The starting design is an 84-residue minibinder that rests mainly by its second helix and the following loop against a bacterial carboxymuconolactone decarboxylase-like domain-containing protein. All structures and binding outcomes here come from computation, not from measurement.

Target sequence: MAIISSLEKEQVPEIARQIYEDFEKTGKKVPEWVKVMAHRPEILKEFYELFKTIMAKGVVSPKLKWKIAYVISEANKCPFCVDVTTVMLKKMGASDEEIKEAKELKNLTEKEKETIELVKEVTEKANVCTPELFEKMKEDFSEPEIVEIVSIIGLFNYINRFNNTFCILPE

Starting design: SLKERLYNALLAALKKAIEGDEELRKEVGDYAYVLFQAFGIDVSFDPDDPSSLTLDEEVDIDEFSEDDKETIEKMIEKLEEKIQ

On helix 2, the binder's Y33, V34, A38 and F39 cover a hydrophobic patch formed by the target's F23, P62, M88 and M92. Around it, the binder's E27, D30 and D42 form salt bridges with the target's K91, K28 and K25, respectively. Helix 3 adds contacts near target K90 and M92. Every mutation below is in the binder, and each mutant is built on the best design so far, the current lead.

What G40→R is predicted to do to binding, relative to the starting design, is reduce it. The loop glycine makes a backbone-to-backbone hydrogen bond with target A56. Arginine instead leans on A56 and bonds to the backbone of target K52, while binder A38 loses target M92. The close backbone approach may need a small residue.

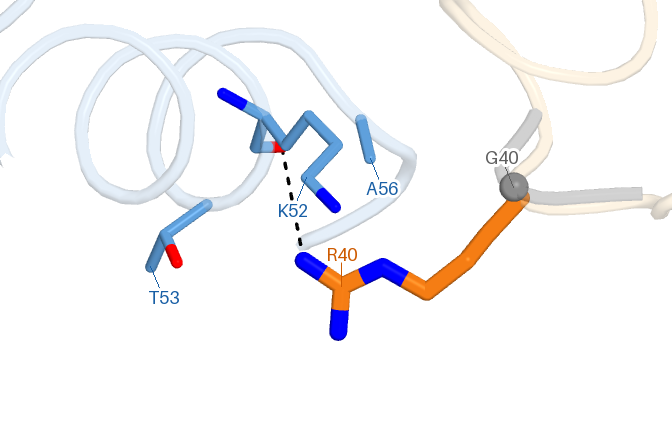
G40→R near target K52, T53 and A56, with the old side chain gray, the new one orange and target residues blue. Only one of the repeated predictions is pictured each time, with dashes for its possible hydrogen bonds; the description keeps to bonds found in a majority of the models.

Under E27→L, the modelled interface becomes weaker. Leucine cannot keep this helix 2 position's salt bridge with target K91 and finds no lasting partner. Binder D30 picks up K91, apparently without compensating, and binder F45 loses its hold on target K25 and T26.

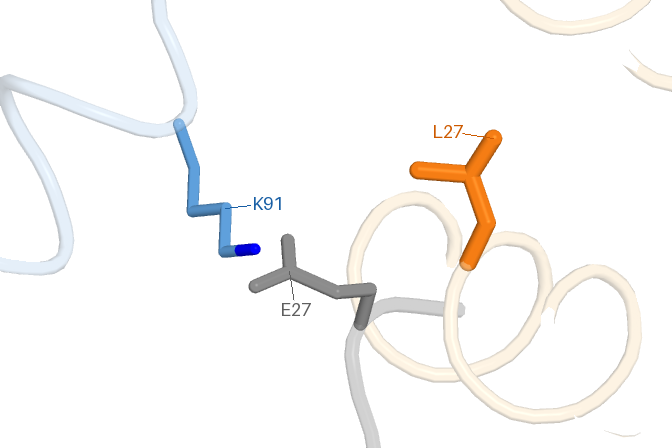
E27→L and target K91.

E27→M is predicted to be detrimental to binding. Methionine only grazes target K91, binder D30 again steps in, and binder G40 loses its bond to target A56. A flexible, uncharged chain seems no substitute for the carboxylate.

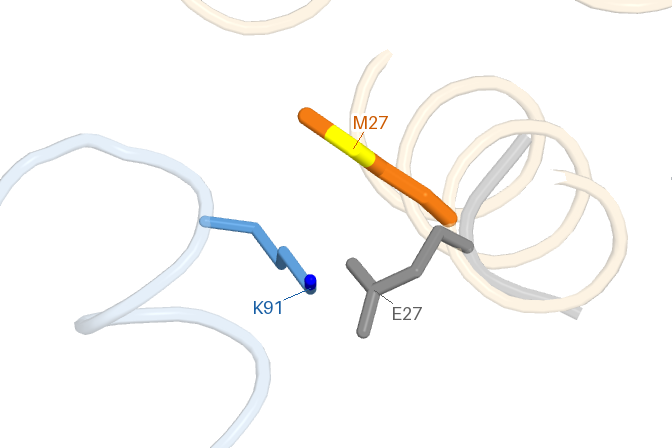
E27→M and target K91.

What Y33→F does to computed binding is essentially nothing. Either ring on helix 2 lies against target F23, K28 and M88, so the hydroxyl appears dispensable.

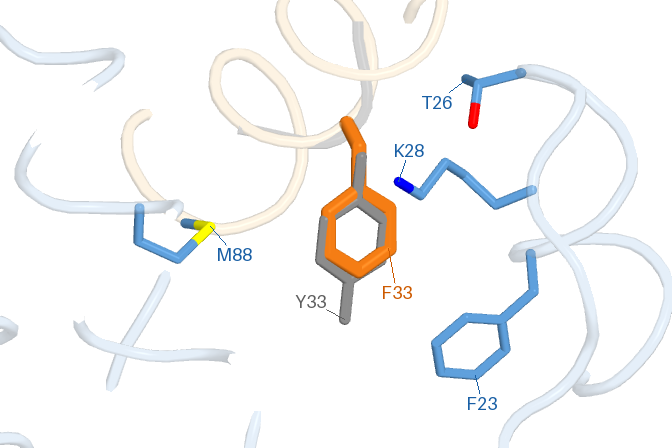
Y33→F among target F23, T26, K28 and M88.

Under K78→Q, the predicted interface becomes stronger, and this mutant becomes the current lead. Both side chains reach from helix 3 to hydrogen-bond with the backbone of target K90, so the contacts do not explain the gain. Removing a positive charge beside the target's lysines may help.

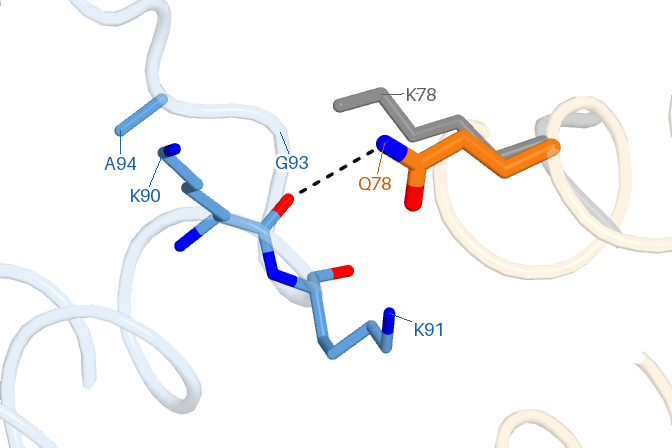
K78→Q near target K90, K91, G93 and A94.

Q37→F is expected to benefit binding, and it too is carried forward. The helix 2 glutamine only brushes a largely hydrophobic pocket that includes target Y48, F51, M55 and W66. Phenylalanine settles against target F23 and Y48, and neighbouring binder A38 gains target W66. The ring plausibly fills space that the polar amide used poorly.

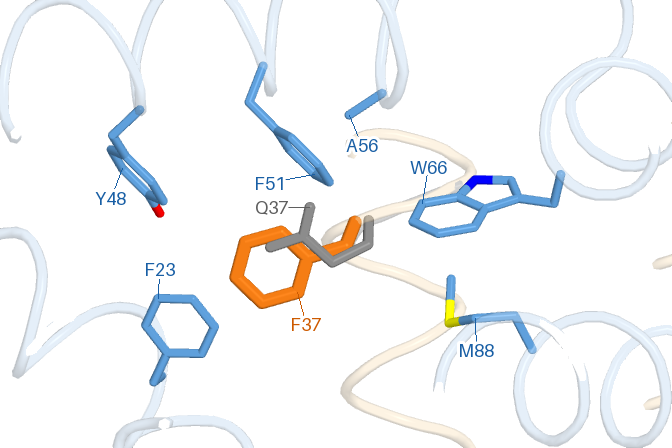
Q37→F among target F23, Y48, F51, A56, W66 and M88.

What E27→R/F37→H/F39→M does to predicted binding, relative to the current lead, is reduce it greatly. Arginine turns the salt bridge with target K91 into a meeting of like charges. Histidine retains target F23 and Y48 but is more polar, while methionine keeps target P62 and loses M92. Any of these helix 2 changes could contribute.

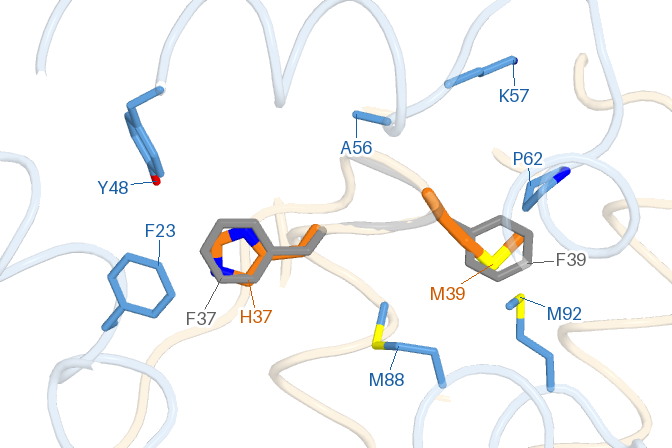
F37→H and F39→M near target F23, Y48, P62, M88 and M92.

Under I18→V/G29→Q/Q78→M, the modelled interface is neither stronger nor weaker, and the lead stands. Position 18, on helix 1, has no persistent target contact either way. On helix 2, Q29 reaches target G27 and K28, bonding to the G27 backbone, where glycine made little contact. M78 trades the bond to target K90 for packing against G93, which suggests that bond is replaceable.

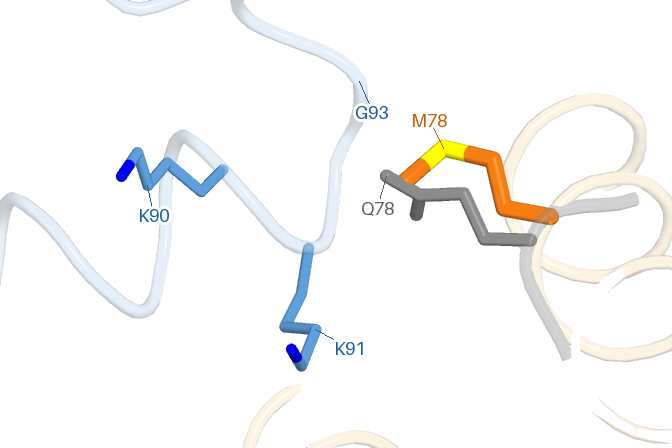
Q78→M near target K90, K91 and G93.

D42→N/F45→Y/M75→Q is predicted to be highly detrimental. In the binder's loop, N42 makes a hydrogen bond in place of the salt bridge to target K25, and Y45 gives up phenylalanine's backbone bond to K25 and its packing on T26 and G27. On helix 3, Q75 gains a bond to the backbone of target K91. The loosened loop is a plausible cause, though no mutation is isolated.

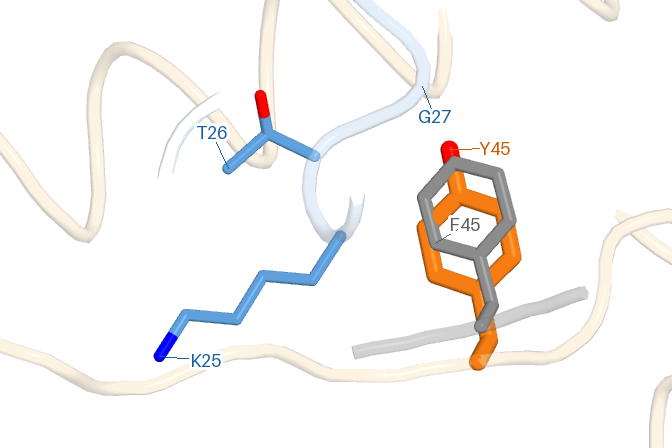
F45→Y beside target K25, T26 and G27.

What G29→Q alone does to predicted binding is next to nothing, so it is not kept. Glutamine rests on target G27 and K28, but binder F45 loses G27. An added contact need not be a net gain.

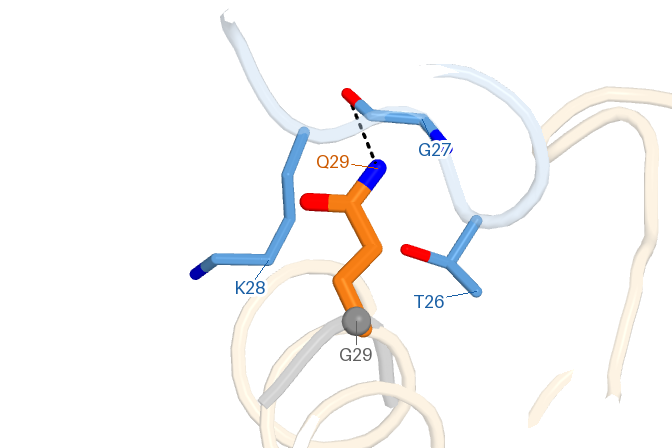
G29→Q beside target T26, G27 and K28.

Under F36→E, the computed interface weakens. The helix 2 ring lies against target D22 and K25. Glutamate gains a salt bridge with K25 but also sits close to the negative D22. Repulsion and lost ring packing probably outweigh the new pairing.

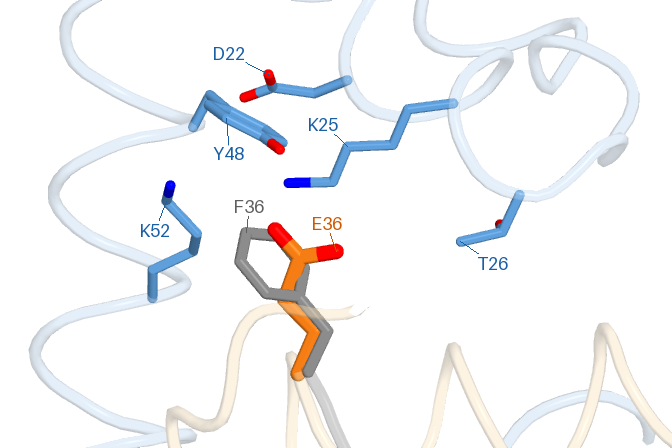
F36→E among target D22, K25, T26, Y48 and K52.

E27→Y is expected to harm binding. Tyrosine hardly reaches target K91, and binder D30 and V34 lose target V87 and M92, respectively. As with leucine and methionine, the missing negative charge is the likely reason.

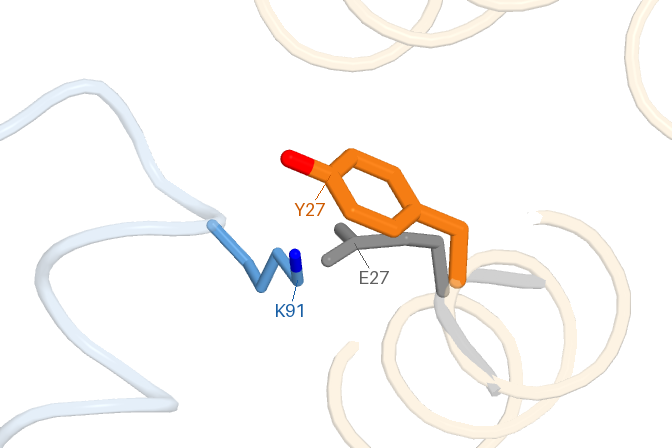
E27→Y and target K91.

What A38→K/D68→F/K74→R does to predicted binding is reduce it sharply. The mutant cannot be placed reliably on the target, so its contacts are unknown. In the lead, A38 nestles against target W66 and M92, while on helix 3 D68 skims target S61 and P62 and K74 lies near target K63. A long, charged lysine may not fit the alanine's hydrophobic niche, but the other mutations could also be responsible.

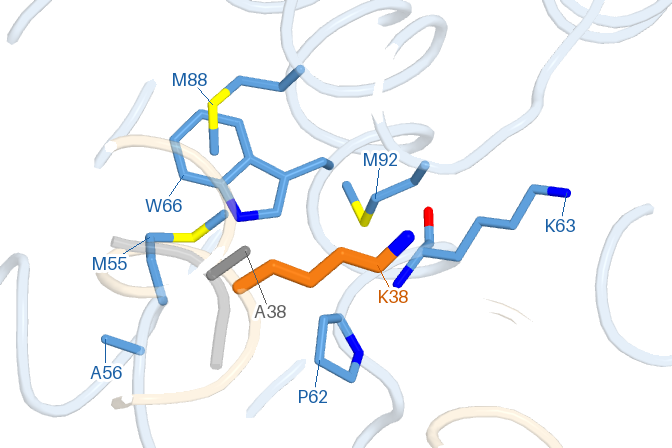
A38→K, laid onto the earlier design's pose, near target M55, P62, K63, W66, M88 and M92.

Under Y31→F/Y33→Q/D68→N, the predicted interface strengthens, and this mutant becomes the current lead. On helix 2, F31 lies along target K91 as tyrosine did, while Q33 leaves target F23 and M88, keeps K28 and adds T26. N68, like the aspartate, only skims target S61 and P62. Binder Q78 gains a bond to the K91 backbone, and binder A38 loses target M92. This comparison cannot apportion the credit.

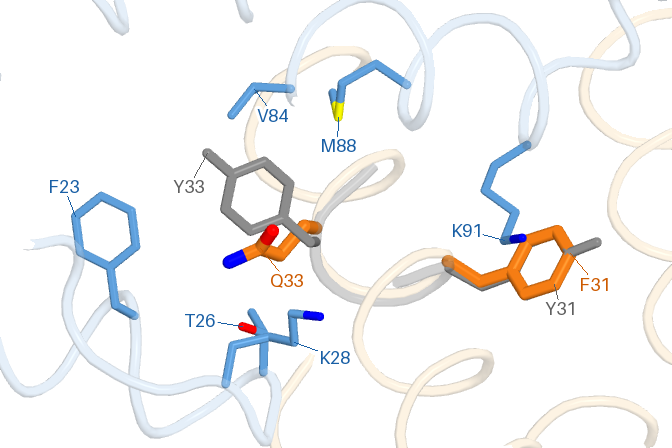
Y33→Q and Y31→F near target F23, T26, K28, V84, M88 and K91.

F31→Y is predicted to be detrimental, relative to the current lead. The ring still meets target K91, but binder Q33 loses target T26, binder K74 loses target G93, and Q78 loses its bond to K91. This reversal isolates position 31 and shows that phenylalanine matters in this background, perhaps because the hydroxyl disturbs how the helices seat.

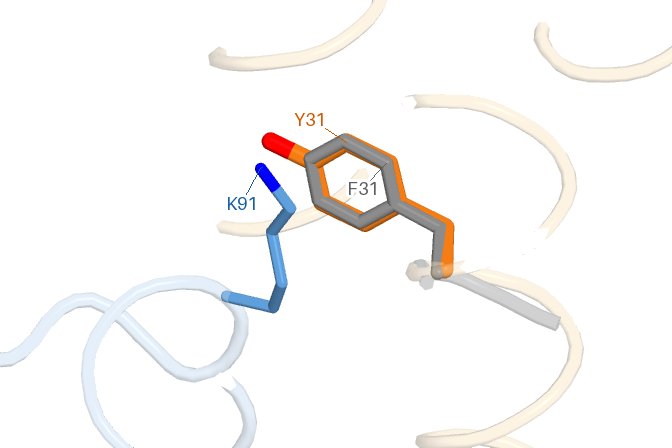
F31→Y and target K91.

What F45→R does to modelled binding is reduce it greatly. Phenylalanine covers target T26 and G27 while its backbone bonds to that of K25. Arginine keeps none of this, bonding only to the T26 backbone, and binder S44 loses K25. Together with the tyrosine-containing mutant, this suggests that the loop relies on a nonpolar ring here.

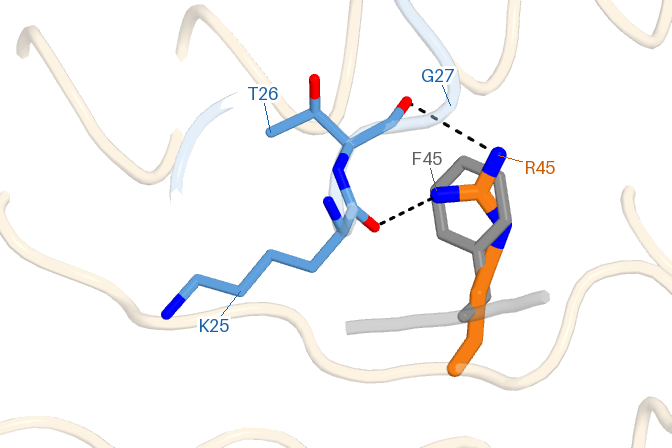
F45→R beside target K25, T26 and G27.

The best design overall carries Y31→F/Y33→Q/Q37→F/D68→N/K78→Q. It is predicted to bind far better than the starting design, with a confidently modelled interface.

Final design: SLKERLYNALLAALKKAIEGDEELRKEVGDFAQVLFFAFGIDVSFDPDDPSSLTLDEEVDIDEFSEDNKETIEKMIEQLEEKIQ

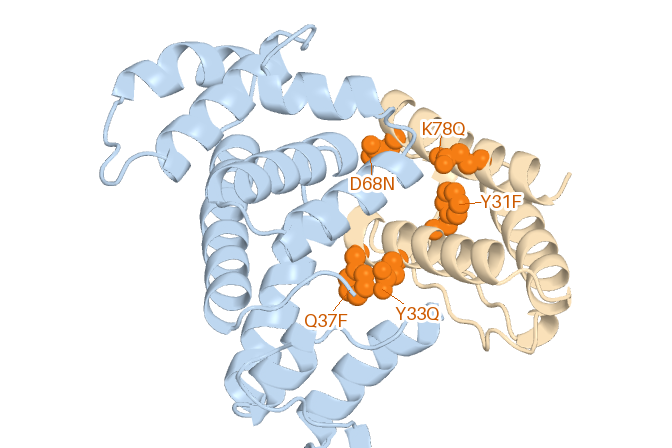
The final complex, with the target pale blue, the binder pale orange and side chains that differ from the start as orange spheres.

For this target, the predictions favor a hydrophobic centre on helix 2 with charges matched around its rim. Binder position 37 benefits from phenylalanine against target F23 and Y48, and position 36 prefers phenylalanine to an acid beside target D22. V34, A38 and F39 complete the centre over target P62, W66, M88 and M92, though none is varied alone. Target K91 calls for glutamate at binder position 27 and phenylalanine at 31, while binder D30 and D42 pair with target K28 and K25. The loop does best with glycine at 40 and phenylalanine at 45, each making a backbone bond to the target. Position 78 favors an uncharged side chain, and positions 29 and 33 appear tolerant.

The predictions argue against removing the acid at 27, restoring the hydroxyl at 31, or placing arginine at 40 or 45. More tentatively, since the evidence comes from combined mutations, they discourage adding charged or polar groups to the hydrophobic centre.